# Recognition of a YbjN domain by a nanobody

The site considered here, on a YbjN domain-containing protein from *Acidithiobacillus ferrivorans*, poses a problem of mixed chemistry. Aromatic and aliphatic side chains on its strands lie close to helices and loops rich in acidic residues. A binder must cover the greasy surface while accommodating polar groups that would otherwise be solvated by water.

Target sequence: MRLLSEEEITLDVIRDVLKNVCHQVVEEDGSLWVSDESVSVGKKDGDSIVTFSFFIALPEHVDESTVRNVTLHCNDRYMFCKTIARDGYLEMYYQLDVAGGIFAHNIIHSIRRTSKIATGIVERLDALDLLNSGES

Starting nanobody: EVKLVESGGGLVQPGGSLRLSCAASGSISNFNFMGWYRQTPGKQRDLVADIYANGLTRYGDSVKGRFTISRDNTKNTVYLQMNSLKPEDTAVYYCYGLSISLTDYWGQGTQVTVSS

Predicted starting complex, target first:
């Protein structure tokens, strides 16, 4: 297990760490796409924050109150992440502060945890859609 | 500039099967998710099924157990296998995807008609 200094933690190093554990990684628009986890990884220059994002489809024409209730419920239920509504999809994201350095394993775990939490959200949104359609 | 092109629609009897294909001009591994929506005239598009890059799938209630969504990266195609078709499945089926650049793409649609 290797400790990475804050200076070492770049998208290039993160890509190499992920490939070393056999993740499929593509670079797109200054972010890493980890396709086997459906997670986007971003880091801004001069920043100690690594952001992990998962994007979740919404049904067409979901009303605003349902979106607000779903988003509030997700944020209340799931720790360490935020879920926000965008136009036509939800973004669920987790941010890891790497100031002072972290172990490479923490980055790998953060991606896998993000994917696992988002999978749970997708499954719960499916159940919420059923409840809404059946309650009339 | 990604294009999504559907094929495989047609006329089929109740209880029959069809397989829809959605070919993409860009890599399907570069989509957050892809899927199928369907629409009857004058109604909203309903989610039929979607598939995420990590393999997670989701199905609408009316098609669970009858339809299967899948991906084939070597053919760069997403499939919808539709079994035990019912007249209620009659609709225009659209392929849809959200790319990793967060741009949405829609196909032009393919008609599926289920009748005796």
């Amino acid at each position: 297990m290797r400790l990475l200094s804050e200076e070492e933690i770049t998208l290039d190093v993160i890509r190499d760490v992920l490939k070393n554990v056999c993740h499929q990684v593509v670079e797109e628009d200054g972010s890493l796409w980890v396709s086997d986890e459906s997670v986007s990884v971003g880091k801004k220059d001069g920043d100690s924050i690594v952001t992990f994002s998962f994007f979740i489809a919404l049904p067409e024409h979901v009303d605003e109150s349902t979106v607000r209730n779903v988003t509030l419920h997700c944020n209340d239920r799931y720790m360490f992440c935020k879920t926000i509504a965008r136009d036509g999809y939800l973004e669920m994201y987790y941010q890891l502060d790497v100031a002072g350095g972290i172990f490479a394993h923490n980055i790998i775990h953060s991606i896998r945890r993000t994917s696992k939490i988002a999978t749970g959200i997708v499954e719960r949104l499916d159940a919420l859609d059923l409840l809404n359609s059946g309650e009339s | 500039e990604v294009k999504l092109v559907e094929s495989g629609g047609g006329l089929v009897q109740p209880g029959g099967s069809l397989r829809l294909s959605c070919a993409a001009s860009g890599s399907i591994s570069n989509f957050n998710f892809m899927g199928w929506y369907r629409q009857t005239p004058g109604k909203q598009r309903d989610l039929v099924a979607d598939i995420y890059a990590n393999g997670l799938t989701r199905y609408g209630d009316s098609v669970k157990g009858r339809f299967t969504i899948s991906r084939d990266n070597t053919k760069n195609t997403v499939y919808l296998q539709m079994n035990s078709l019912k007249p209620e499945d009659t609709a225009v089926y659209y392929c849809y995807g959200l790319s990793i650049s967060l741009t949405d793409y829609w196909g032009q649609g393919t008609q599926v008609t289920v009748s005796s």

All structures and outcomes here are model predictions, and experiments might show something different. Residues are numbered sequentially along each chain, without an antibody numbering scheme. Each step is compared with the parent sequence, meaning the best design up to that point.

## 1. R58I

The modeled complex suggests that R58I greatly loosens binding. In the parent, R58 of CDR2 hydrogen-bonds to the backbone of target A57 and rests against target D126. Isoleucine has neither the donor groups nor the positive charge, which may matter in this setting, although the variant yields no reliable pose to inspect. The parent is kept.

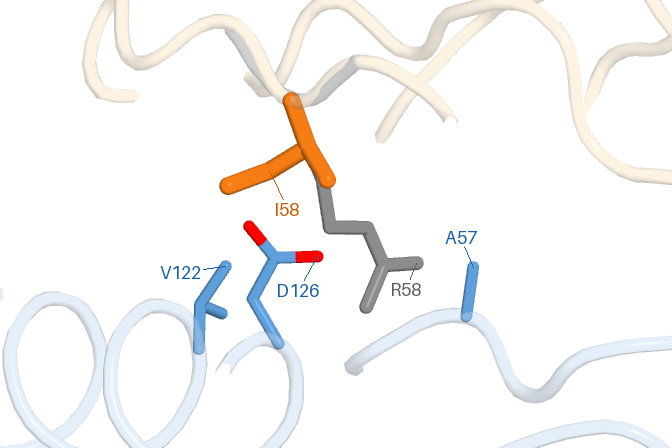
R58I overlaid on the parent's pose near target A57, V122 and D126, with the old side chain gray, the new one orange and target residues blue. Dashes in these pictures mark polar contacts in a single prediction; some don't hold up in repeat predictions, and the text doesn't count them.

## 2. Y52H

The predicted consequence of Y52H is much weaker binding. Y52, in CDR2, does double duty, lying against target F54 and I56 while hydrogen-bonding to the backbone of target A57. Histidine is shorter and more polar, and probably cannot do both. The variant cannot be placed with confidence and is dropped.

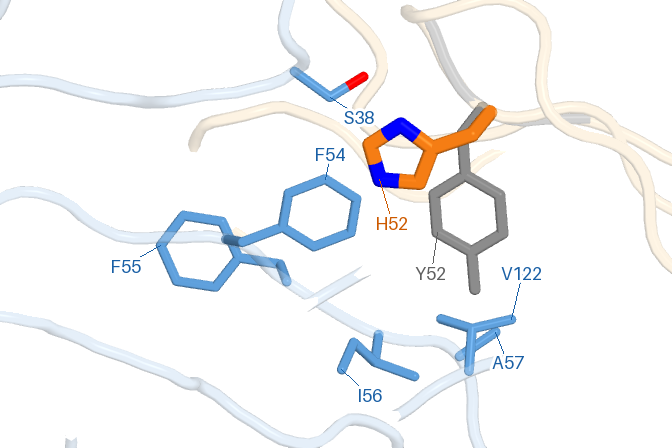
Y52H superimposed on the parent's pose beside target F54, I56 and A57.

## 3. A53I

A53I is judged strongly detrimental to computed binding. A53 of CDR2 touches target W33, and its backbone hydrogen-bonds to target S38. Such a close approach plausibly leaves little room for a branched side chain. No dependable binding geometry emerges, and alanine stays.

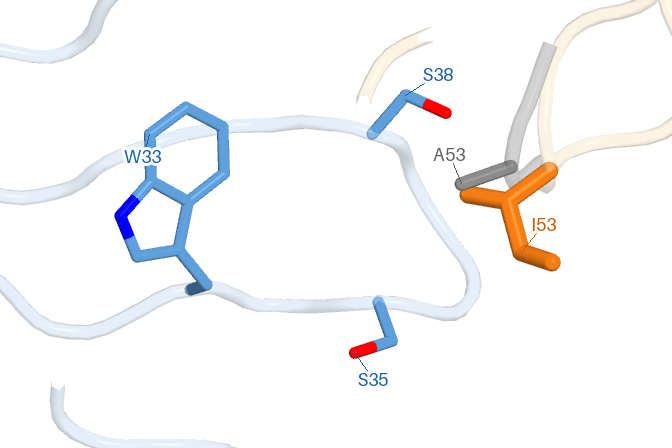
A53I with target W33, S35 and S38.

## 4. N54Y

Introduced into the binder, N54Y severely compromises the predicted affinity. N54, also in CDR2, nestles against target E37 and S38, with hydrogen bonds from its backbone to S38 and from its side chain to target S115. A compact amide suits this polar niche, whereas a phenol ring is probably too large. The variant's pose is uncertain, and it is discarded.

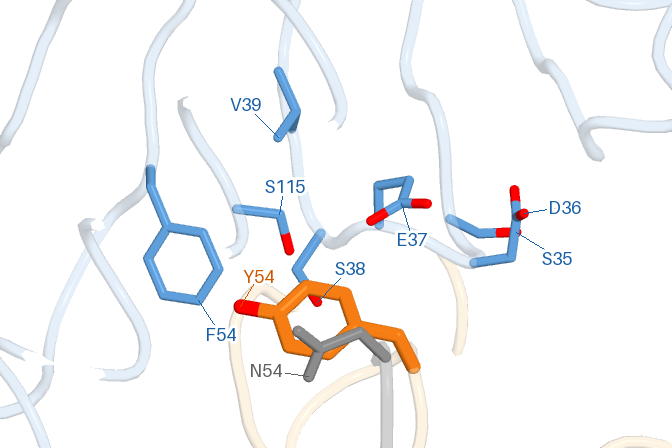
N54Y laid onto the parent's pose among target E37, S38 and S115.

## 5. L56M and S101D

Relative to the parent sequence, L56M with S101D is expected to make a far poorer binder. In CDR2, methionine keeps the leucine's contacts with target T119 and V122 and also reaches target F54. In CDR3, a serine that only grazes target D29 becomes an aspartate close to target E28. Binder Y37 gains a hydrogen bond to the backbone of target L58, while binder L102 leaves target Y89.

Repulsion between carboxylates is a reasonable suspect, but the pairing prevents assigning blame. Neither mutation is retained.

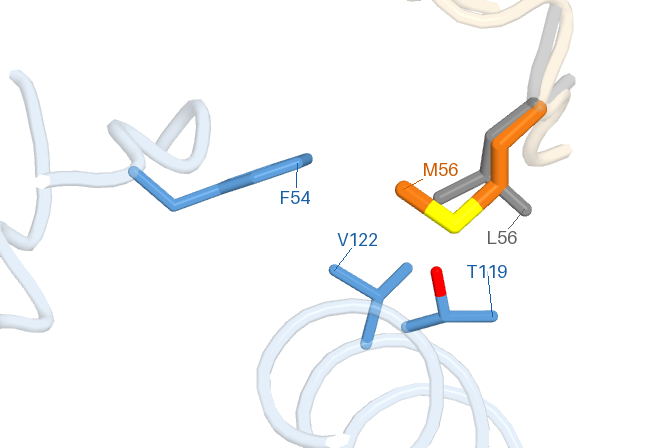
L56M against target F54, T119 and V122.

## 6. N32W

With N32W introduced, the modeled affinity falls. N32 of CDR1 sits against target W33 and F55. Tryptophan keeps these neighbors and spreads onto target S40, S53 and F54. Binder R58 also settles against target A57, but binder L102 loses target Y89. The indole may be covering polar hydroxyls or displacing the neighboring loop, so a broader footprint need not be a better one. The parent stands.

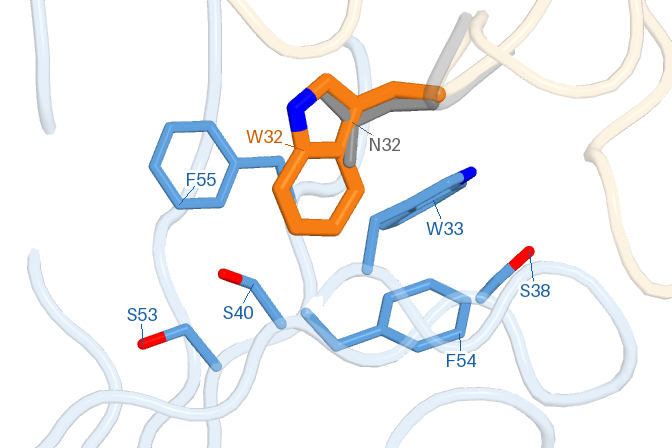
N32W beside target W33, S40, S53, F54 and F55.

## 7. Y52W and S101H

The model suggests that Y52W with S101H loosens binding sharply, and it offers no trustworthy pose. Tryptophan is bulkier than Y52 and lacks the hydroxyl suited to meeting the backbone of target A57. S101 has only a glancing contact to lose. Step 2 makes position 52 the likelier cause, though the histidine may contribute. Both mutations are set aside.

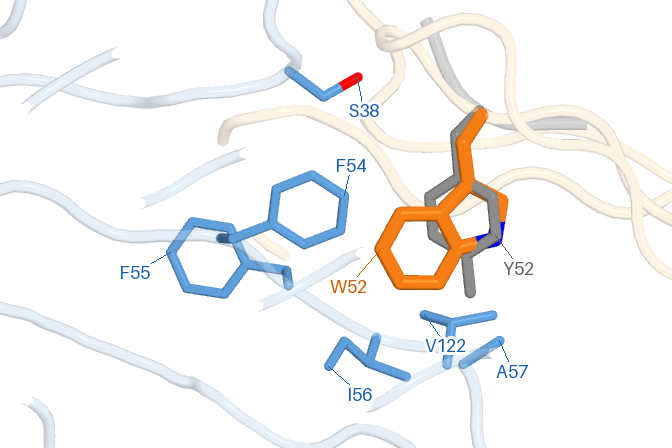
Y52W overlaid on the parent's pose near target F54, I56 and A57.

## 8. N30L and L102W

The computed consequence of N30L with L102W is greatly weakened binding. N30 of CDR1 scarcely reaches target V26 and W33, and its replacement leans on target S35. In CDR3, tryptophan meets the same target rings as L102, those of F55 and Y89.

The losses lie elsewhere: binder N32 parts from target F55, binder A53 from target W33, and binder L98 from target Y89. Added bulk may be prying neighbors off the aromatic surface, though either mutation could be responsible. The pair is rejected.

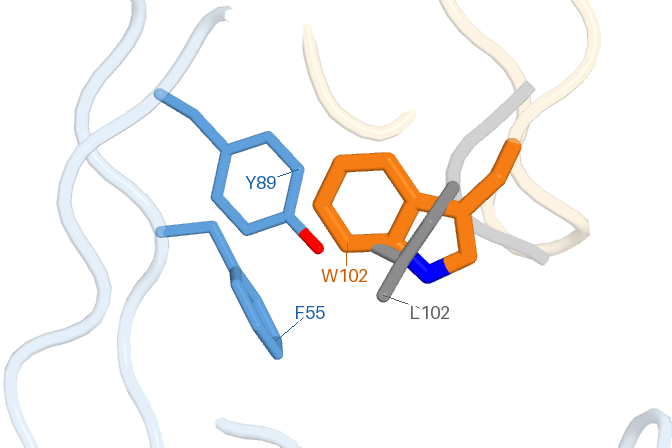
L102W with target F55 and Y89.

## 9. I100P

The predicted verdict on I100P is highly unfavorable. Isoleucine and proline both lie against target E28 and W33, so the contacts do not explain the result. Proline removes a backbone NH and restricts the chain, which might distort CDR3. I100 remains.

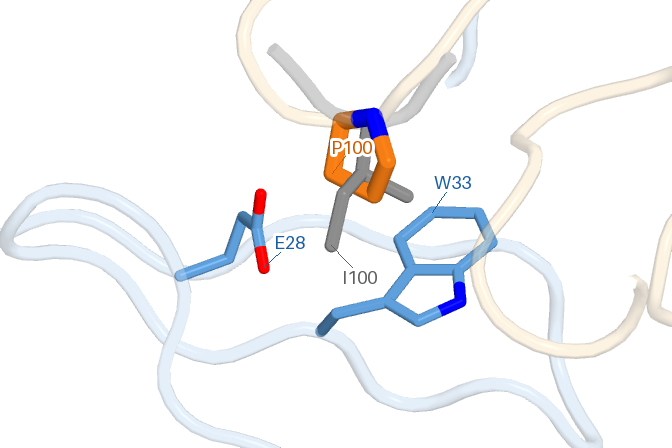
I100P next to target E28 and W33.

## 10. T57S

Introduced into CDR2, T57S improves the predicted affinity. Neither threonine nor serine makes a persistent contact with the target. Binder Y52 gains contact with target V122, while the backbone hydrogen bonds from binder S29 to target W33, and from binder A53 and N54 to target S38, disappear.

This exchange does not obviously account for a gain. Removing a methyl group may let the loop settle differently. The T57S variant becomes the parent sequence.

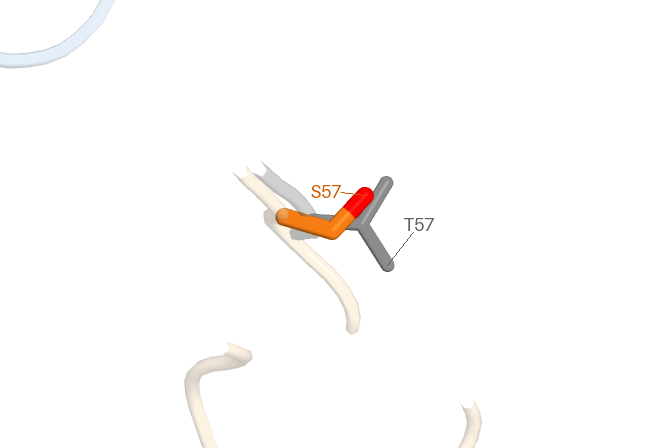
T57S, with no target residue near enough to be drawn.

## 11. N32P and R58I

Relative to the new parent, N32P with R58I gives a better binder in the model. Proline preserves the contacts of N32 with target W33 and F55, offering those rings a nonpolar surface. R58 by now rests only on target V122, and isoleucine extends that contact to target D126 and L131. Binder F33 gains target Y89, binder N54 forms a hydrogen bond to target T119, and binder A53 leaves target S35.

R58I alone fares very badly in step 1. Here the arginine no longer bonds to the target backbone, so replacing it may cost less, or the proline may compensate. The mutations cannot be credited separately, and both are carried forward.

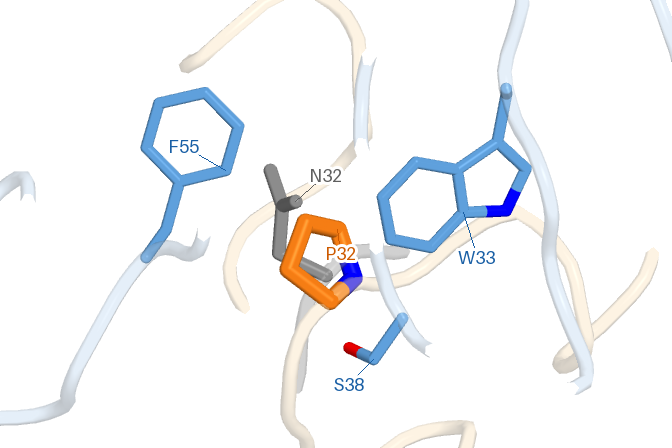
N32P beside target W33, S38 and F55.

## 12. Y52N

With Y52N introduced, the expected affinity drops steeply and no convincing pose remains. The parent's tyrosine spans target F54, I56 and V122 and still bonds to the backbone of target A57. Asparagine can form hydrogen bonds but lacks the ring and the reach. Together with the histidine and tryptophan variants, this suggests a need for tyrosine's particular shape and polarity. Y52 is kept.

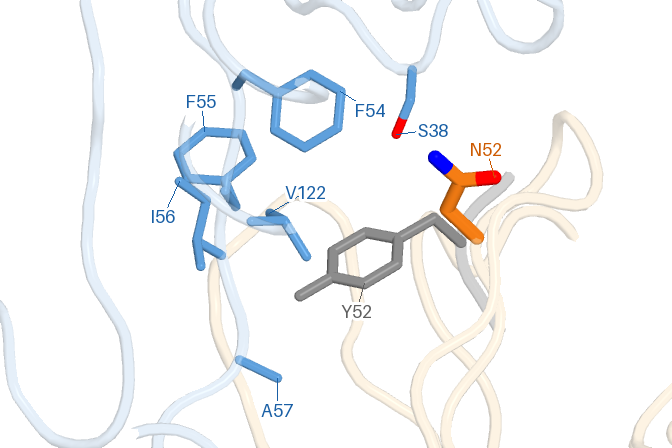
Y52N superimposed on the parent's pose near target F54, I56, A57 and V122.

## 13. F33Y and A53L

The modeled complex indicates that F33Y with A53L loosens binding considerably. F33 of CDR1 covers target F55, I56, A57 and Y89, whereas tyrosine retains only A57. At binder position 53, leucine keeps target S38 but trades target W33 for S35. Binder P32 also loses target F55, binder Y52 loses target V122, and the salt bridge from binder R45 to target E60 breaks.

A hydroxyl forced into a nonpolar patch, crowding at position 53, or both could unseat the loops. The parent is unchanged.

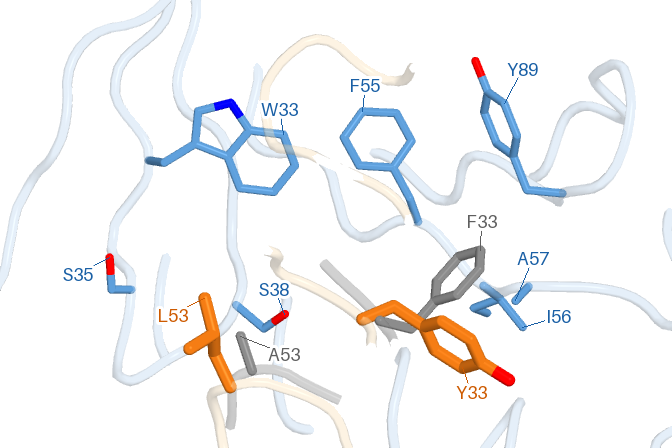
F33Y and A53L with target W33, S35, S38, F55, A57 and Y89.

## 14. D104Y

The predicted consequence of D104Y is stronger binding. D104 of CDR3 has no lasting partner on the target. Tyrosine lies against target Y89 and hydrogen-bonds to the backbone of target G88. Framework residue Y37 of the binder also comes to rest on target E60 and bonds to its backbone.

The gain plausibly comes from giving an idle position both a ring and a hydrogen bond, and removing a negative charge may help near so acidic a surface. D104Y joins the parent sequence.

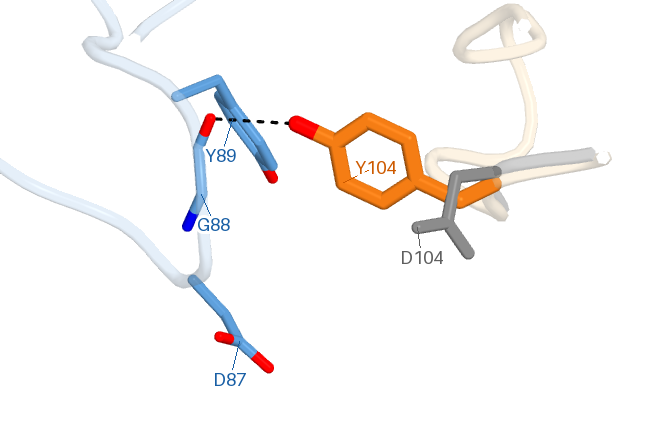
D104Y beside target D87, G88 and Y89.

## 15. A53F

A53F is computed to be detrimental. The parent's alanine touches target S38, whereas phenylalanine lies against target S35 and D36, polar partners for a hydrocarbon ring. Binder Y104 gains packing against target G88, but binder W106 loses target E60. As with isoleucine and leucine, the larger side chain seems to fit this spot poorly, and alanine is retained.

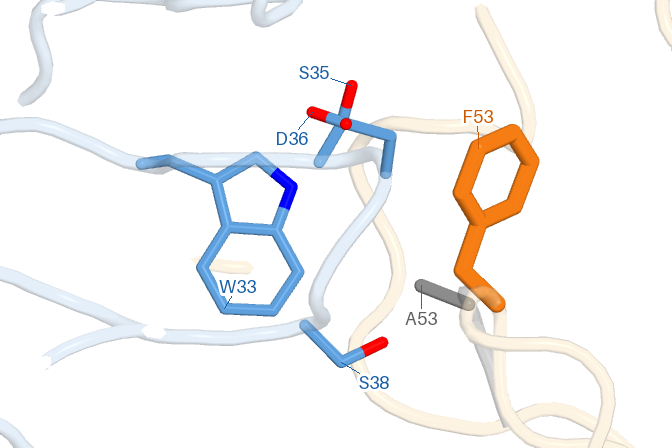
A53F near target W33, S35, D36 and S38.

## What the target asks of a binder

The best design is the one from step 14, carrying N32P, T57S, R58I and D104Y. Its interface is modeled with confidence, and it is predicted to bind far better than the starting nanobody.

Final sequence: EVKLVESGGGLVQPGGSLRLSCAASGSISNFPFMGWYRQTPGKQRDLVADIYANGLSIYGDSVKGRFTISRDNTKNTVYLQMNSLKPEDTAVYYCYGLSISLTYYWGQGTQVTVSS

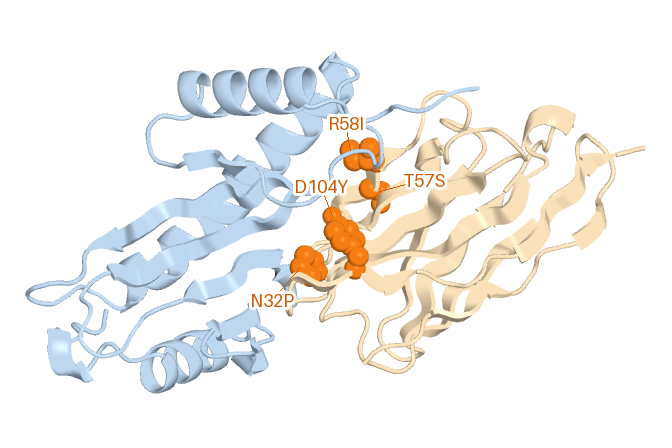
The final complex, with the target pale blue, the binder pale orange and side chains that differ from the start as orange spheres.

The predictions favor close nonpolar coverage of the target's strands. Binder P32, F33, L98, I100 and L102 share the rings of target W33, F55 and Y89. Tyrosine suits binder positions 52 and 104, where it combines packing with a hydrogen bond to the target backbone, at A57 and G88 respectively.

In CDR2, the models prefer a small residue at 53, a compact amide at 54 facing target S115 and T119, and serine over threonine at 57. Binder L56 and I58 cover the helix around target V122, although I58 is supported only in company with P32 and S57. At the rim, binder R45 and K64 pair with target E60 and D126.

The predictions argue against replacing Y52, enlarging positions 32, 53 or 54 with bulky side chains, and placing proline at 100. On weaker evidence from paired mutations, they also discourage a hydroxyl on F33 and an acid near target E28. Throughout, they favor side chains that fit without displacing their neighbors over those that merely touch more of the target.